# Reviewing an antibody Fv against SdhE

A tryptophan in a surface loop is the most distinctive residue of this site on SdhE, an FAD assembly factor from Pseudomonadota. The binder was an antibody Fv, and every structure and binding outcome here was computed rather than measured.

Target sequence: MDERRSERARLRWRCRRGTRELDTLLVSFFDRHFLSLPDAEKRLFRQLLELPDPDLHDYLFGWHETTDPAMARLLERIRAL

Starting Fv: VH: EVKLVESEGGLVQPGSSMKFSCTASGFTVSSYHMAWVRQVPGKGLEWVANIYRGSSSTDYLDSLKSRFIISRDNAKNILYLQMSSLKSEDTATYYCARIPYGGNSDYWGQGTTLTVSS VL: DIVMTQSQKFMSTSVGDRVSVTCKASQNVYNLVAWYQQKPGQSPKALIYSAFFRQSGVPDRFTGSGSGTDFTLTINNVQSEDLAYFCQQIYKGKLTFGGGTKLEIK

Computed backbone of the complex, before any changes:
């Protein structure tokens, strides 16, 4: 229980990238949707957060396209907030 | 201080070629997406091309794709626009612009004017 | 390509007024819209990105709103200069502009 709450708090903290545009998308998506995601999509979201901010911007803004259809669907859900 | 300075414009005949440069200072040109945008006098802004940070990937306005080439020289910190087979409708002021993580054009050059006239 | 439409090319207004400039995208661009101001004879100046966020140094009398296909730049306390405003979609790297809206200050 405490370990899972601590992990979620750390993950939420990693959603804060220090720019308003990324923080709005990532923190809002996390707060509204993360806990209800299937485990596979939770893993994909963690993978997104490992990217450097320039790459994360480019995926979220559609300048880079992923070849993974599941990642593409997740990116669309994050943008739609 | 971030600054962008386009090279001198000119008057050319239809069918000619021209190359604009944009000298960047206060930032590394390869660390940002960079763009060219043009404006016919008294008209709106038209995006021309962009080049991606960290790579040589480019996008063009479809109607210009066969005639215009965006490029950069990372060692000199310069963005280029090579224009060929120029037409009278290419008459415009050309701006270089920097694109940060937010995706908007946050810094613009002063603009340089191309006139294509017979 | 995504077409950005600013249906009002000219808007008459007075110093101190509140004005709304609108922009419509031909398809969903989420919140990925920027706004620019241009003074006569000058290069454009960044105002708003991601539909809502003011560029550094831009006064809070400029506010952006909208998502999906419908976007608005609201200008409070209009100043005494003739100015043009442009929207731009910033989704997918093809950075198309709206046709622009000029404020005519009386």
């Amino acid at each position: 229980m405490d370990e899972r709450r601590s992990e979620r708090a750390r993950l939420r903290w990693r959603c804060r990238r220090g720019t308003r545009e990324l923080d709005t998308l990532l923190v809002s998506f996390f707060d509204r949707h993360f806990l209800s995601l299937p485990d596979a999509e939770k893993r994909l979201f963690r993978q997104l957060l490992e990217l450097p901010d320039p790459d994360l911007h480019d995926y979220l803004f559609g300048w880079h396209e992923t070849t993974d259809p599941a990642m593409a669907r997740l990116l669309e859900r994050i943008r739609a907030l | 201080e971030v600054k962008l300075v386009e090279s001198e414009g000119g008057l050319v005949q239809p069918g000619s070629s021209m190359k604009f440069s944009c000298t960047a200072s206060g930032f590394t040109v390869s660390s940002y997406h960079m763009a060219w945008v043009r404006q016919v006098p008294g008209k709106g802004l038209e995006w021309v091309a962009n080049i991606y940070r960290g790579s040589s990937s480019t996008d063009y306005l479809d109607s210009l794709k066969s005639r215009f080439i965006i490029s950069r020289d990372n060692a000199k910190n310069i963005l280029y626009l090579q224009m060929s087979s120029l037409k009278s409708e290419d008459t415009a002021t050309y701006y270089c612009a920097r694109i940060p993580y937010g995706g908007n054009s946050d810094y613009w050059g002063q603009g340089t004017t191309l006139t294509v006239s017979s | 390509d995504i077409v950005m439409t600013q249906s009002q090319k000219f808007m008459s207004t007075s110093v101190g007024d509140r004005v709304s400039v609108t922009c419509k995208a031909s398809q969903n661009v989420y919140n990925l819209v920027a706004w620019y101001q241009q003074k006569p004879g000058q290069s454009p100046k960044a105002l708003i990105y991601s539909a809502f966020f003011r560029q550094s140094g831009v006064p809070d009398r400029f506010t952006g709103s909208g998502s999906g296909t419908d976007f608005t730049l609201t200008i409070n306390n209009v100043q005494s200069e003739d100015l043009a405003y442009f929207c731009q979609q910033i989704y997918k790297g093809k950075l198309t502009f709206g046709g622009g809206t000029k404020l005519e200050i009386k």

Binder residues carry H: or L: for the heavy or light chain, and target residues have no prefix. Numbering is sequential along each chain.

In the starting model, that tryptophan, Trp63, lay among H:His33, H:Asn50, H:Tyr52, H:Ile99 and L:Leu95. The heavy chain also reached Pro54, His57 and Asp58, while the light chain covered Phe61, Arg20, Glu21 and Arg79. Each variant was built on, and compared with, the best design so far, called the incumbent.

## 1. L:Leu32 and L:Tyr91

With L:p.Leu32Ser/L:p.Tyr91Arg, predicted affinity fell sharply, and the complex could not be modelled reliably. Both original side chains had rested against Phe61, with the CDR-L3 tyrosine also reaching Gly62 and Arg79. Stripping nonpolar cover from Phe61 while bringing a positive charge toward Arg79 probably contributed.

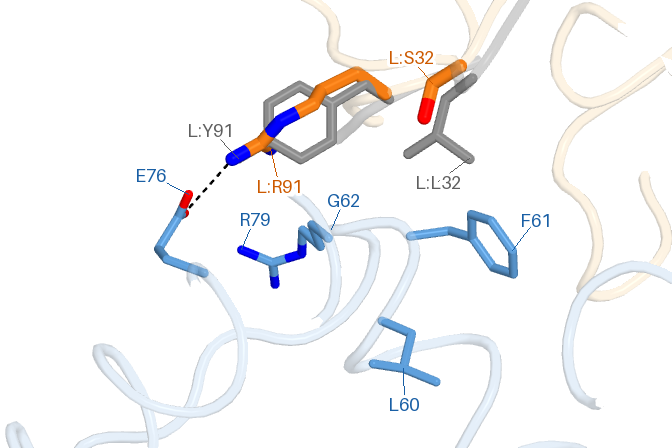
L:p.Leu32Ser/L:p.Tyr91Arg near Phe61, Gly62 and Arg79, with old side chains in gray, new ones in orange and target residues in blue. Only one of the repeated predictions is pictured each time, with dashes for its possible hydrogen bonds; the text counts only contacts that most of the models share.

## 2. L:Tyr91

L:p.Tyr91Pro was disfavored by the calculation. Proline only grazed Gly62, giving up the tyrosine's contacts with Phe61 and Arg79, and neighboring L:Lys92 lost its backbone hydrogen bond to Phe61. New contacts elsewhere did not compensate, suggesting that this position needed a broad ring, an undisturbed backbone or both.

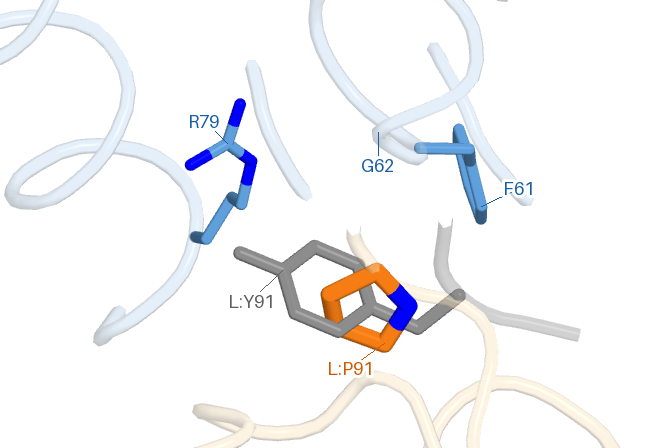
L:p.Tyr91Pro beside Phe61, Gly62 and Arg79.

## 3. L:Phe52

Predicted affinity increased with L:p.Phe52Trp, which became the incumbent. The CDR-L2 phenylalanine had made no consistent contact with the target, whereas tryptophan brushed Thr24 and Leu81. The larger ring may have extended the edge of the interface, although such light contacts offer only a partial explanation.

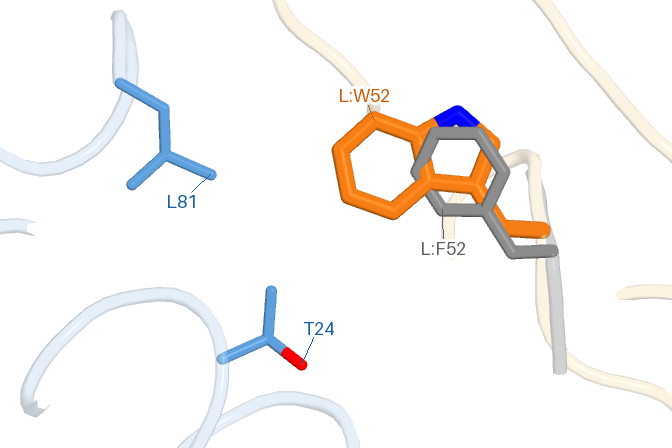
L:p.Phe52Trp with Thr24 and Leu81.

## 4. L:Ser50 and L:Gly93

L:p.Ser50Asn/L:p.Gly93Leu was far inferior by the score and yielded no dependable binding geometry. The serine had sat at the fringe of Glu21 and Phe61, and the glycine at the fringe of Trp63. Leucine may have crowded the target loop or restricted a CDR-L3 conformation that glycine allowed, but the replacements were not separated here.

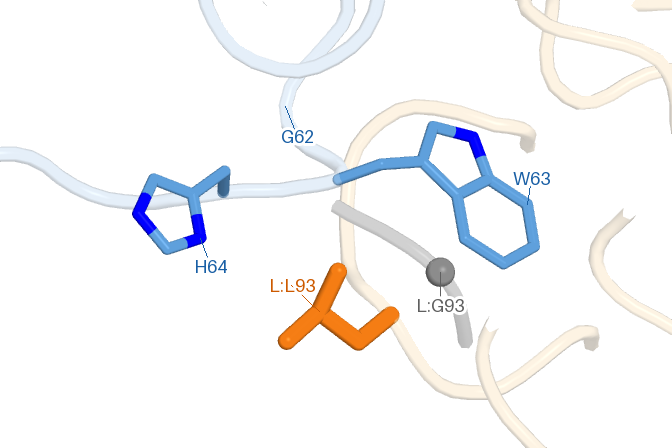
L:p.Gly93Leu beside Gly62, Trp63 and His64.

## 5. H:Ile99 and L:Asn31

The calculation favored H:p.Ile99Pro/L:p.Asn31Phe, and both replacements were carried forward. In CDR-L1, phenylalanine settled against Leu25, which asparagine had scarcely reached, a sensible match of nonpolar surfaces. In CDR-H3, proline gave up isoleucine's contact with Trp63.

Meanwhile, H:Tyr101 gained a hydrogen bond to the Pro54 backbone, and L:Tyr49 engaged His57 and Phe61. The benefit could have come from better packing, a reshaped loop or both.

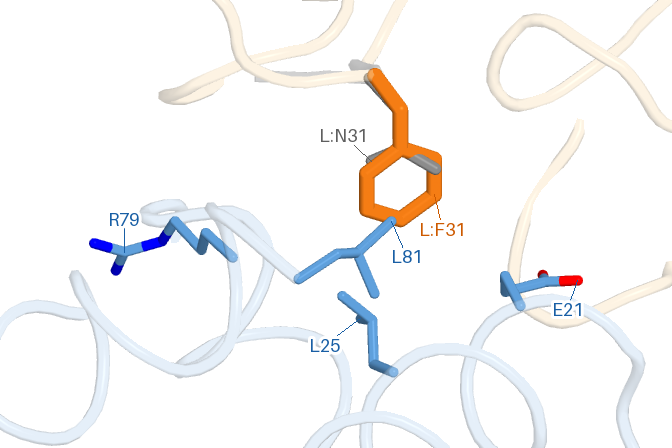
L:p.Asn31Phe with Glu21, Leu25, Arg79 and Leu81.

## 6. L:Ser50

On its own, L:p.Ser50Asn decreased predicted affinity. Asparagine made the same marginal contacts with Glu21 and Phe61 as serine, but adjacent L:Tyr49 lost His57 and Phe61, and H:Tyr101 lost its bond to Pro54. The larger side chain may have displaced its neighbors. The milder penalty than in variant 4 cast suspicion on leucine at L:93, although the backgrounds differed.

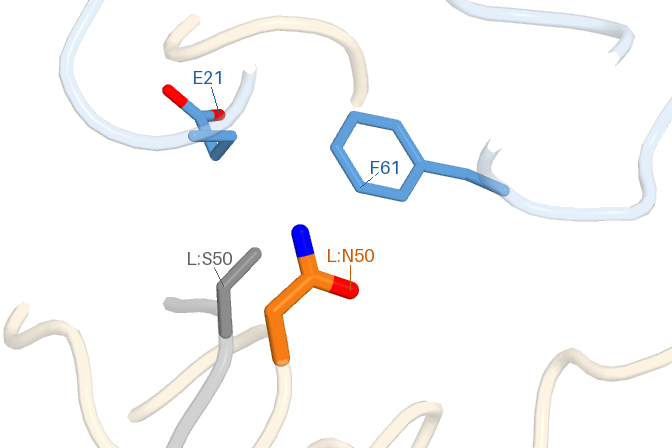
L:p.Ser50Asn near Glu21 and Phe61.

## 7. L:Phe31, L:Lys92 and L:Gly93

A large fall in predicted affinity followed L:p.Phe31Lys/L:p.Lys92Phe/L:p.Gly93Val, and the Fv could not be placed with any certainty. Lysine put a charge where a ring had met Leu25, close to the like-charged Arg79. The other replacements altered the CDR-L3 stretch that had bonded to the Phe61 backbone. As in variant 4, losing the glycine coincided with an unreliable model, though any of these changes could have contributed.

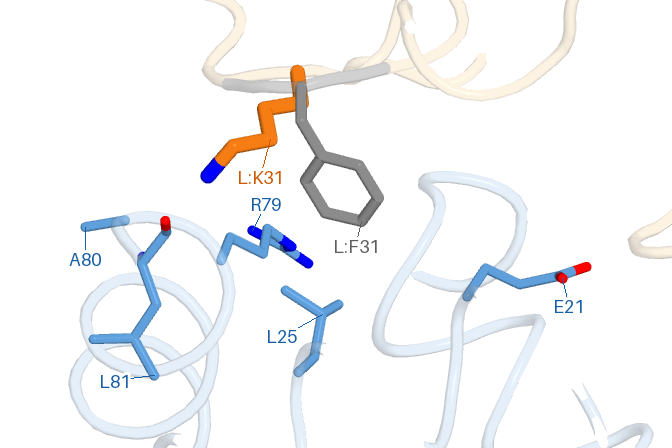
L:p.Phe31Lys near Glu21, Leu25 and Arg79.

## 8. L:Phe31 and L:Lys92

L:p.Phe31Leu/L:p.Lys92Leu proved inferior by the score. Leucine at L:31 left Leu25 for Phe61 and Leu81. At L:92, the backbone hydrogen bond moved from Phe61 to Gly62, and the new side chain lay against Glu65, whose charge leucine cannot complement. L:Tyr49 and L:Ile90 also lost Phe61, suggesting a shifted fit that additional backbone bonds did not repay.

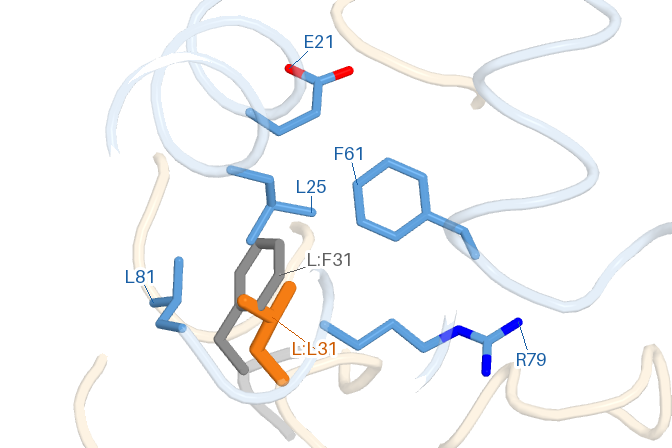
L:p.Phe31Leu among Leu25, Phe61 and Leu81.

## 9. H:Arg53 and L:Tyr49

Predicted affinity fell with H:p.Arg53Lys/L:p.Tyr49Glu. The CDR-H2 arginine had engaged Pro54 and formed salt bridges with Asp55 and Asp58; lysine kept only the Asp58 bridge. The framework tyrosine had touched Glu21 and Phe61 and hydrogen-bonded to His57. Glutamate lost these interactions and put a negative charge beside Glu21, a likely source of repulsion.

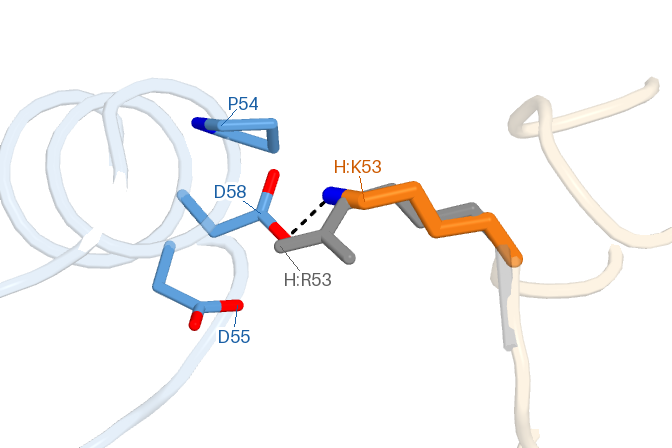
H:p.Arg53Lys facing Pro54, Asp55 and Asp58.

## 10. H:Tyr52, L:Leu32 and L:Tyr91

H:p.Tyr52His/L:p.Leu32Ala/L:p.Tyr91Phe raised predicted affinity and became the incumbent. Histidine kept the contact with Trp63, and alanine still touched Phe61. Phenylalanine retained Phe61 and Arg79 and added Gly62, so the tyrosine hydroxyl appeared dispensable.

H:Tyr101 exchanged its bond to Pro54 for bonds to the backbone of His57 and Asp58, and H:Asn50 met Trp63, while L:Tyr49 lost His57 and Phe61. Smaller side chains may have let the Fv seat more closely, but no single replacement could be credited.

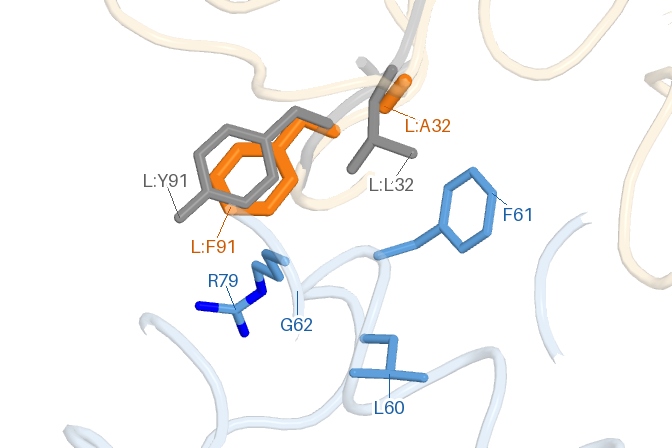
L:p.Leu32Ala/L:p.Tyr91Phe around Phe61, Gly62 and Arg79.

## 11. H:Arg53 and L:Ile90

Predicted affinity was essentially unchanged by H:p.Arg53Lys/L:p.Ile90Leu, so the incumbent stayed. Lysine lost Asp55 but this time held both Pro54 and Asp58. Leucine preserved the backbone hydrogen bond to Trp63 and added contact with Phe61. Either the effects offset each other or both replacements were tolerated, which would point to the glutamate as the larger problem in variant 9.

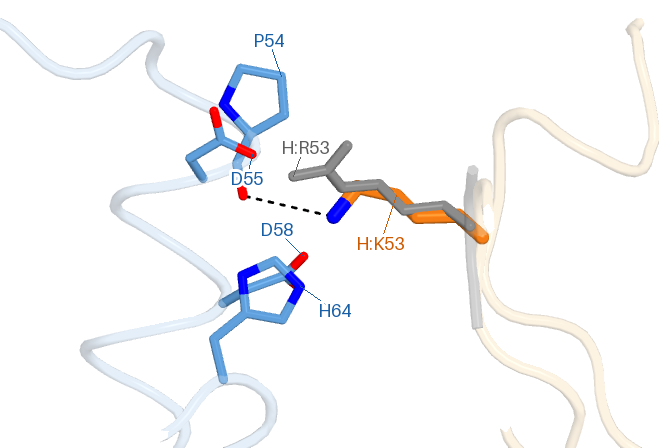
H:p.Arg53Lys with Pro54, Asp55, Asp58 and His64.

## 12. L:Tyr30 and L:Phe31

The calculation strongly disfavored L:p.Tyr30Asp/L:p.Phe31Leu. The tyrosine had spanned Glu76, Arg79 and Ala80 and hydrogen-bonded to Glu76; aspartate engaged only Arg79, through a salt bridge. Leucine kept Leu25 but lacked the phenylalanine's contacts with Phe61 and Arg79. An ion pair was apparently a poor trade for this much aromatic surface.

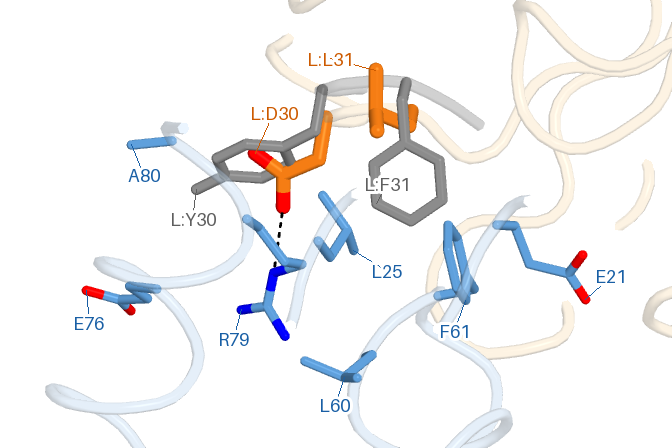
L:p.Tyr30Asp/L:p.Phe31Leu near Leu25, Phe61, Glu76, Arg79 and Ala80.

## 13. L:Phe53

With L:p.Phe53Asp, predicted affinity decreased. The CDR-L2 ring had lain against both Arg20 and Glu21. Aspartate formed a salt bridge with Arg20 but also approached the like-charged Glu21, and H:Tyr101 lost Phe61 and its bond to the His57 backbone. A neutral ring probably suited these adjacent opposite charges better than an acid did.

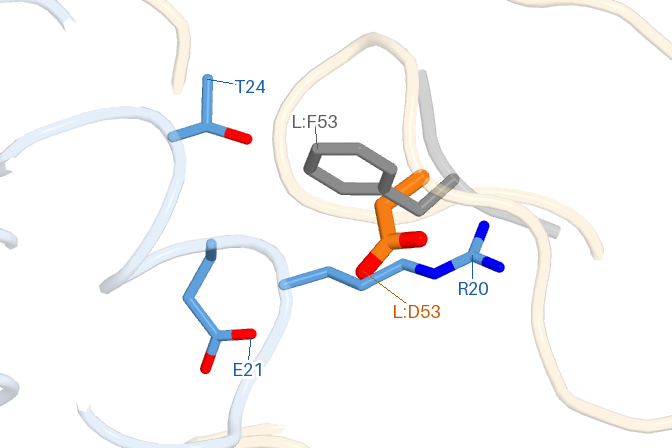
L:p.Phe53Asp beside Arg20, Glu21 and Thr24.

## 14. H:Pro100, L:Ala32 and L:Phe91

H:p.Pro100Gly/L:p.Ala32Leu/L:p.Phe91Tyr was inferior by the score. The restored light-chain residues kept the same partners around Phe61, and neither proline nor glycine at H:100 made lasting target contact. However, L:Tyr30 stopped resting against Glu76, and L:Phe31 lost Arg79. Extra bulk may have nudged CDR-L1, or glycine may have loosened CDR-H3; the contacts did not settle which.

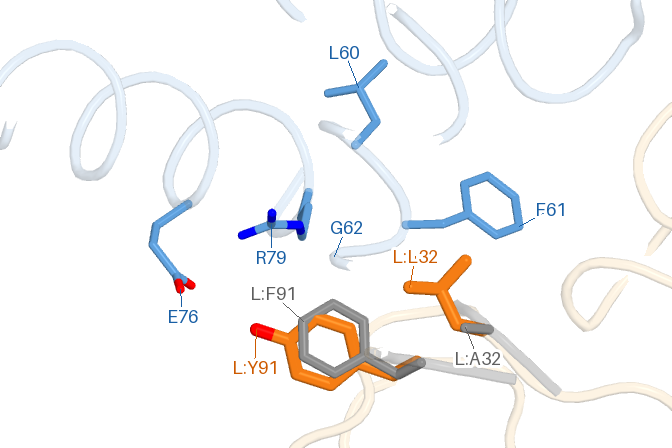
L:p.Ala32Leu/L:p.Phe91Tyr near Phe61, Gly62, Glu76 and Arg79.

## 15. H:Tyr101, H:Gly103 and L:Tyr49

H:p.Tyr101Met/H:p.Gly103Asn/L:p.Tyr49Glu lowered predicted affinity. Methionine still met His57 and Trp63, but lost Phe61 and the tyrosine's hydrogen bonds to His57 and Asp58. Asparagine made firmer contact with Thr19 than glycine had, while glutamate again sat near Glu21. Lost polar bonds and charge repulsion were both plausible causes.

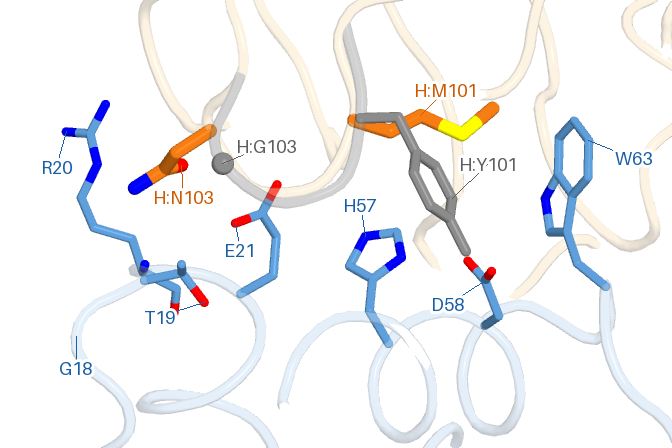
H:p.Tyr101Met/H:p.Gly103Asn with Thr19, His57, Asp58 and Trp63.

## 16. H:Tyr101, L:Tyr49 and L:Phe53

The calculation disfavored H:p.Tyr101Gln/L:p.Tyr49Leu/L:p.Phe53Trp. Tryptophan kept Arg20 and Glu21 and added Thr24, but neither glutamine nor leucine stayed in contact with the target. L:Tyr30 also lost Glu76, and L:Ile90 lost its bond to Trp63. Removing both tyrosines probably outweighed anything the larger ring offered.

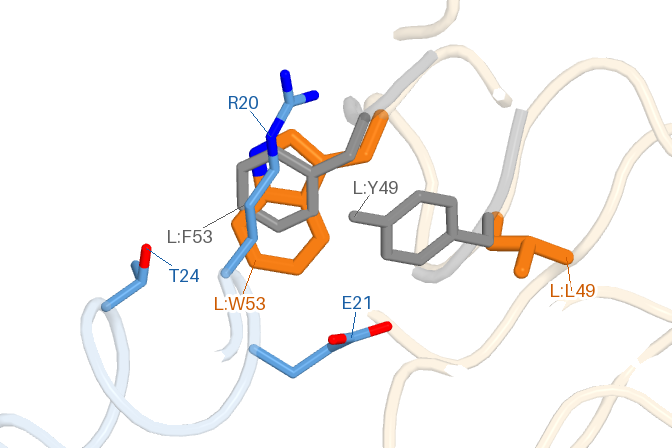
L:p.Tyr49Leu/L:p.Phe53Trp by Arg20, Glu21 and Thr24.

## 17. H:Tyr101

Predicted affinity fell with H:p.Tyr101His. Histidine preserved contact with His57 and Trp63 and a hydrogen bond to Asp58, but lost Phe61 and the bonds to the target backbone. This single replacement suggested that a polar ring was not enough, and that tyrosine's length and hydroxyl mattered.

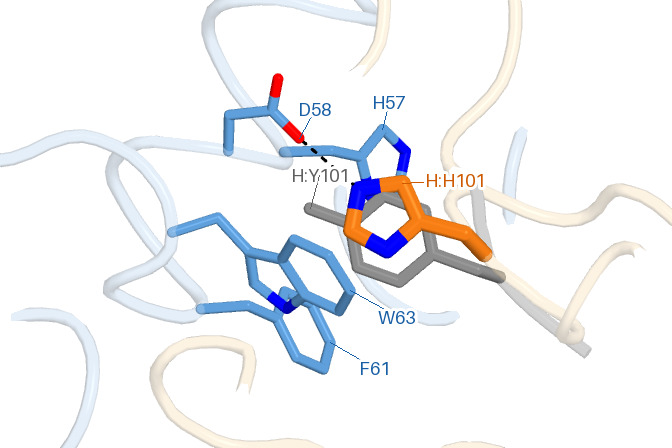
H:p.Tyr101His among His57, Asp58, Phe61 and Trp63.

## 18. H:His33 and L:Ser50

H:p.His33Glu/L:p.Ser50Tyr decreased predicted affinity steeply. In CDR-H1, glutamate still touched Trp63 but lost histidine's hydrogen bond to Asp58, a fellow acid. Tyrosine traded serine's hydrogen bond to Glu21 for one to His57 and pressed against Glu21 and Phe61. H:Tyr101 lost its bonds to the target backbone, so crowding may have compounded a poor charge match.

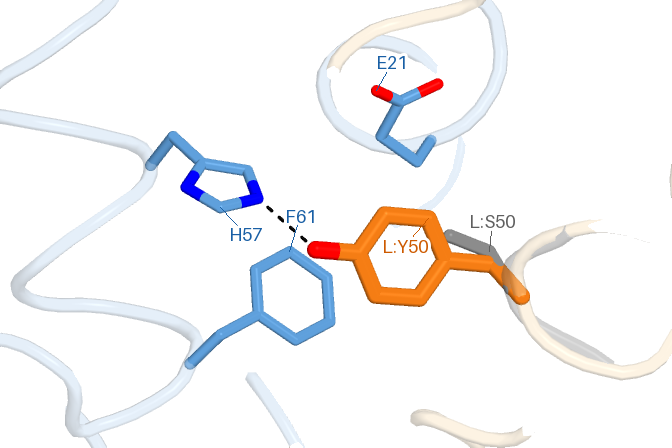
L:p.Ser50Tyr against Glu21, His57 and Phe61.

## The resulting design

The best design was variant 10, which carried H:p.Tyr52His/H:p.Ile99Pro/L:p.Asn31Phe/L:p.Leu32Ala/L:p.Phe52Trp/L:p.Tyr91Phe relative to the start. It was far superior to the starting Fv by the score, and its interface was modelled with confidence.

Final Fv: VH: EVKLVESEGGLVQPGSSMKFSCTASGFTVSSYHMAWVRQVPGKGLEWVANIHRGSSSTDYLDSLKSRFIISRDNAKNILYLQMSSLKSEDTATYYCARPPYGGNSDYWGQGTTLTVSS VL: DIVMTQSQKFMSTSVGDRVSVTCKASQNVYFAVAWYQQKPGQSPKALIYSAWFRQSGVPDRFTGSGSGTDFTLTINNVQSEDLAYFCQQIFKGKLTFGGGTKLEIK

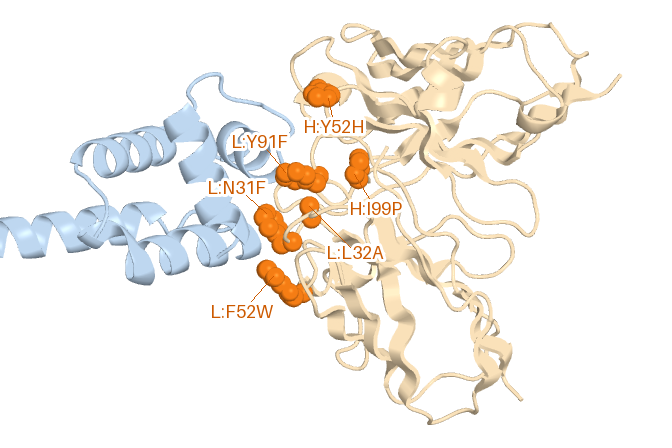
The final complex, with the target in pale blue, the binder in pale orange and side chains differing from the start as orange spheres.

## What SdhE wants from a binder

The predictions favor enclosing Phe61 and Trp63. Tyrosine at H:101 spanned both and bonded to His57 and Asp58, a role no tested substitute matched. H:His33, H:Asn50, H:His52 and L:Leu95 surrounded Trp63, while CDR-L3 backbone bonds held the same stretch. Beside Phe61, the preferred combination was a ring at L:91 with a small nonpolar residue at L:32.

On the flanks, the calculations favor aromatic side chains: L:Tyr30 across Glu76, Arg79 and Ala80, L:Phe31 on Leu25, L:Trp52 at Leu81, and L:Tyr49 and L:Phe53 over the Arg20 and Glu21 patch. A positive residue at H:53 complemented Asp58, with arginine also reaching Asp55.

The predictions argue against acids near Glu21 or Asp58, proline at L:91, and trading a ring for a salt bridge. They also favor keeping L:Ser50 and L:Gly93 small, although the evidence for the glycine came only from combined replacements.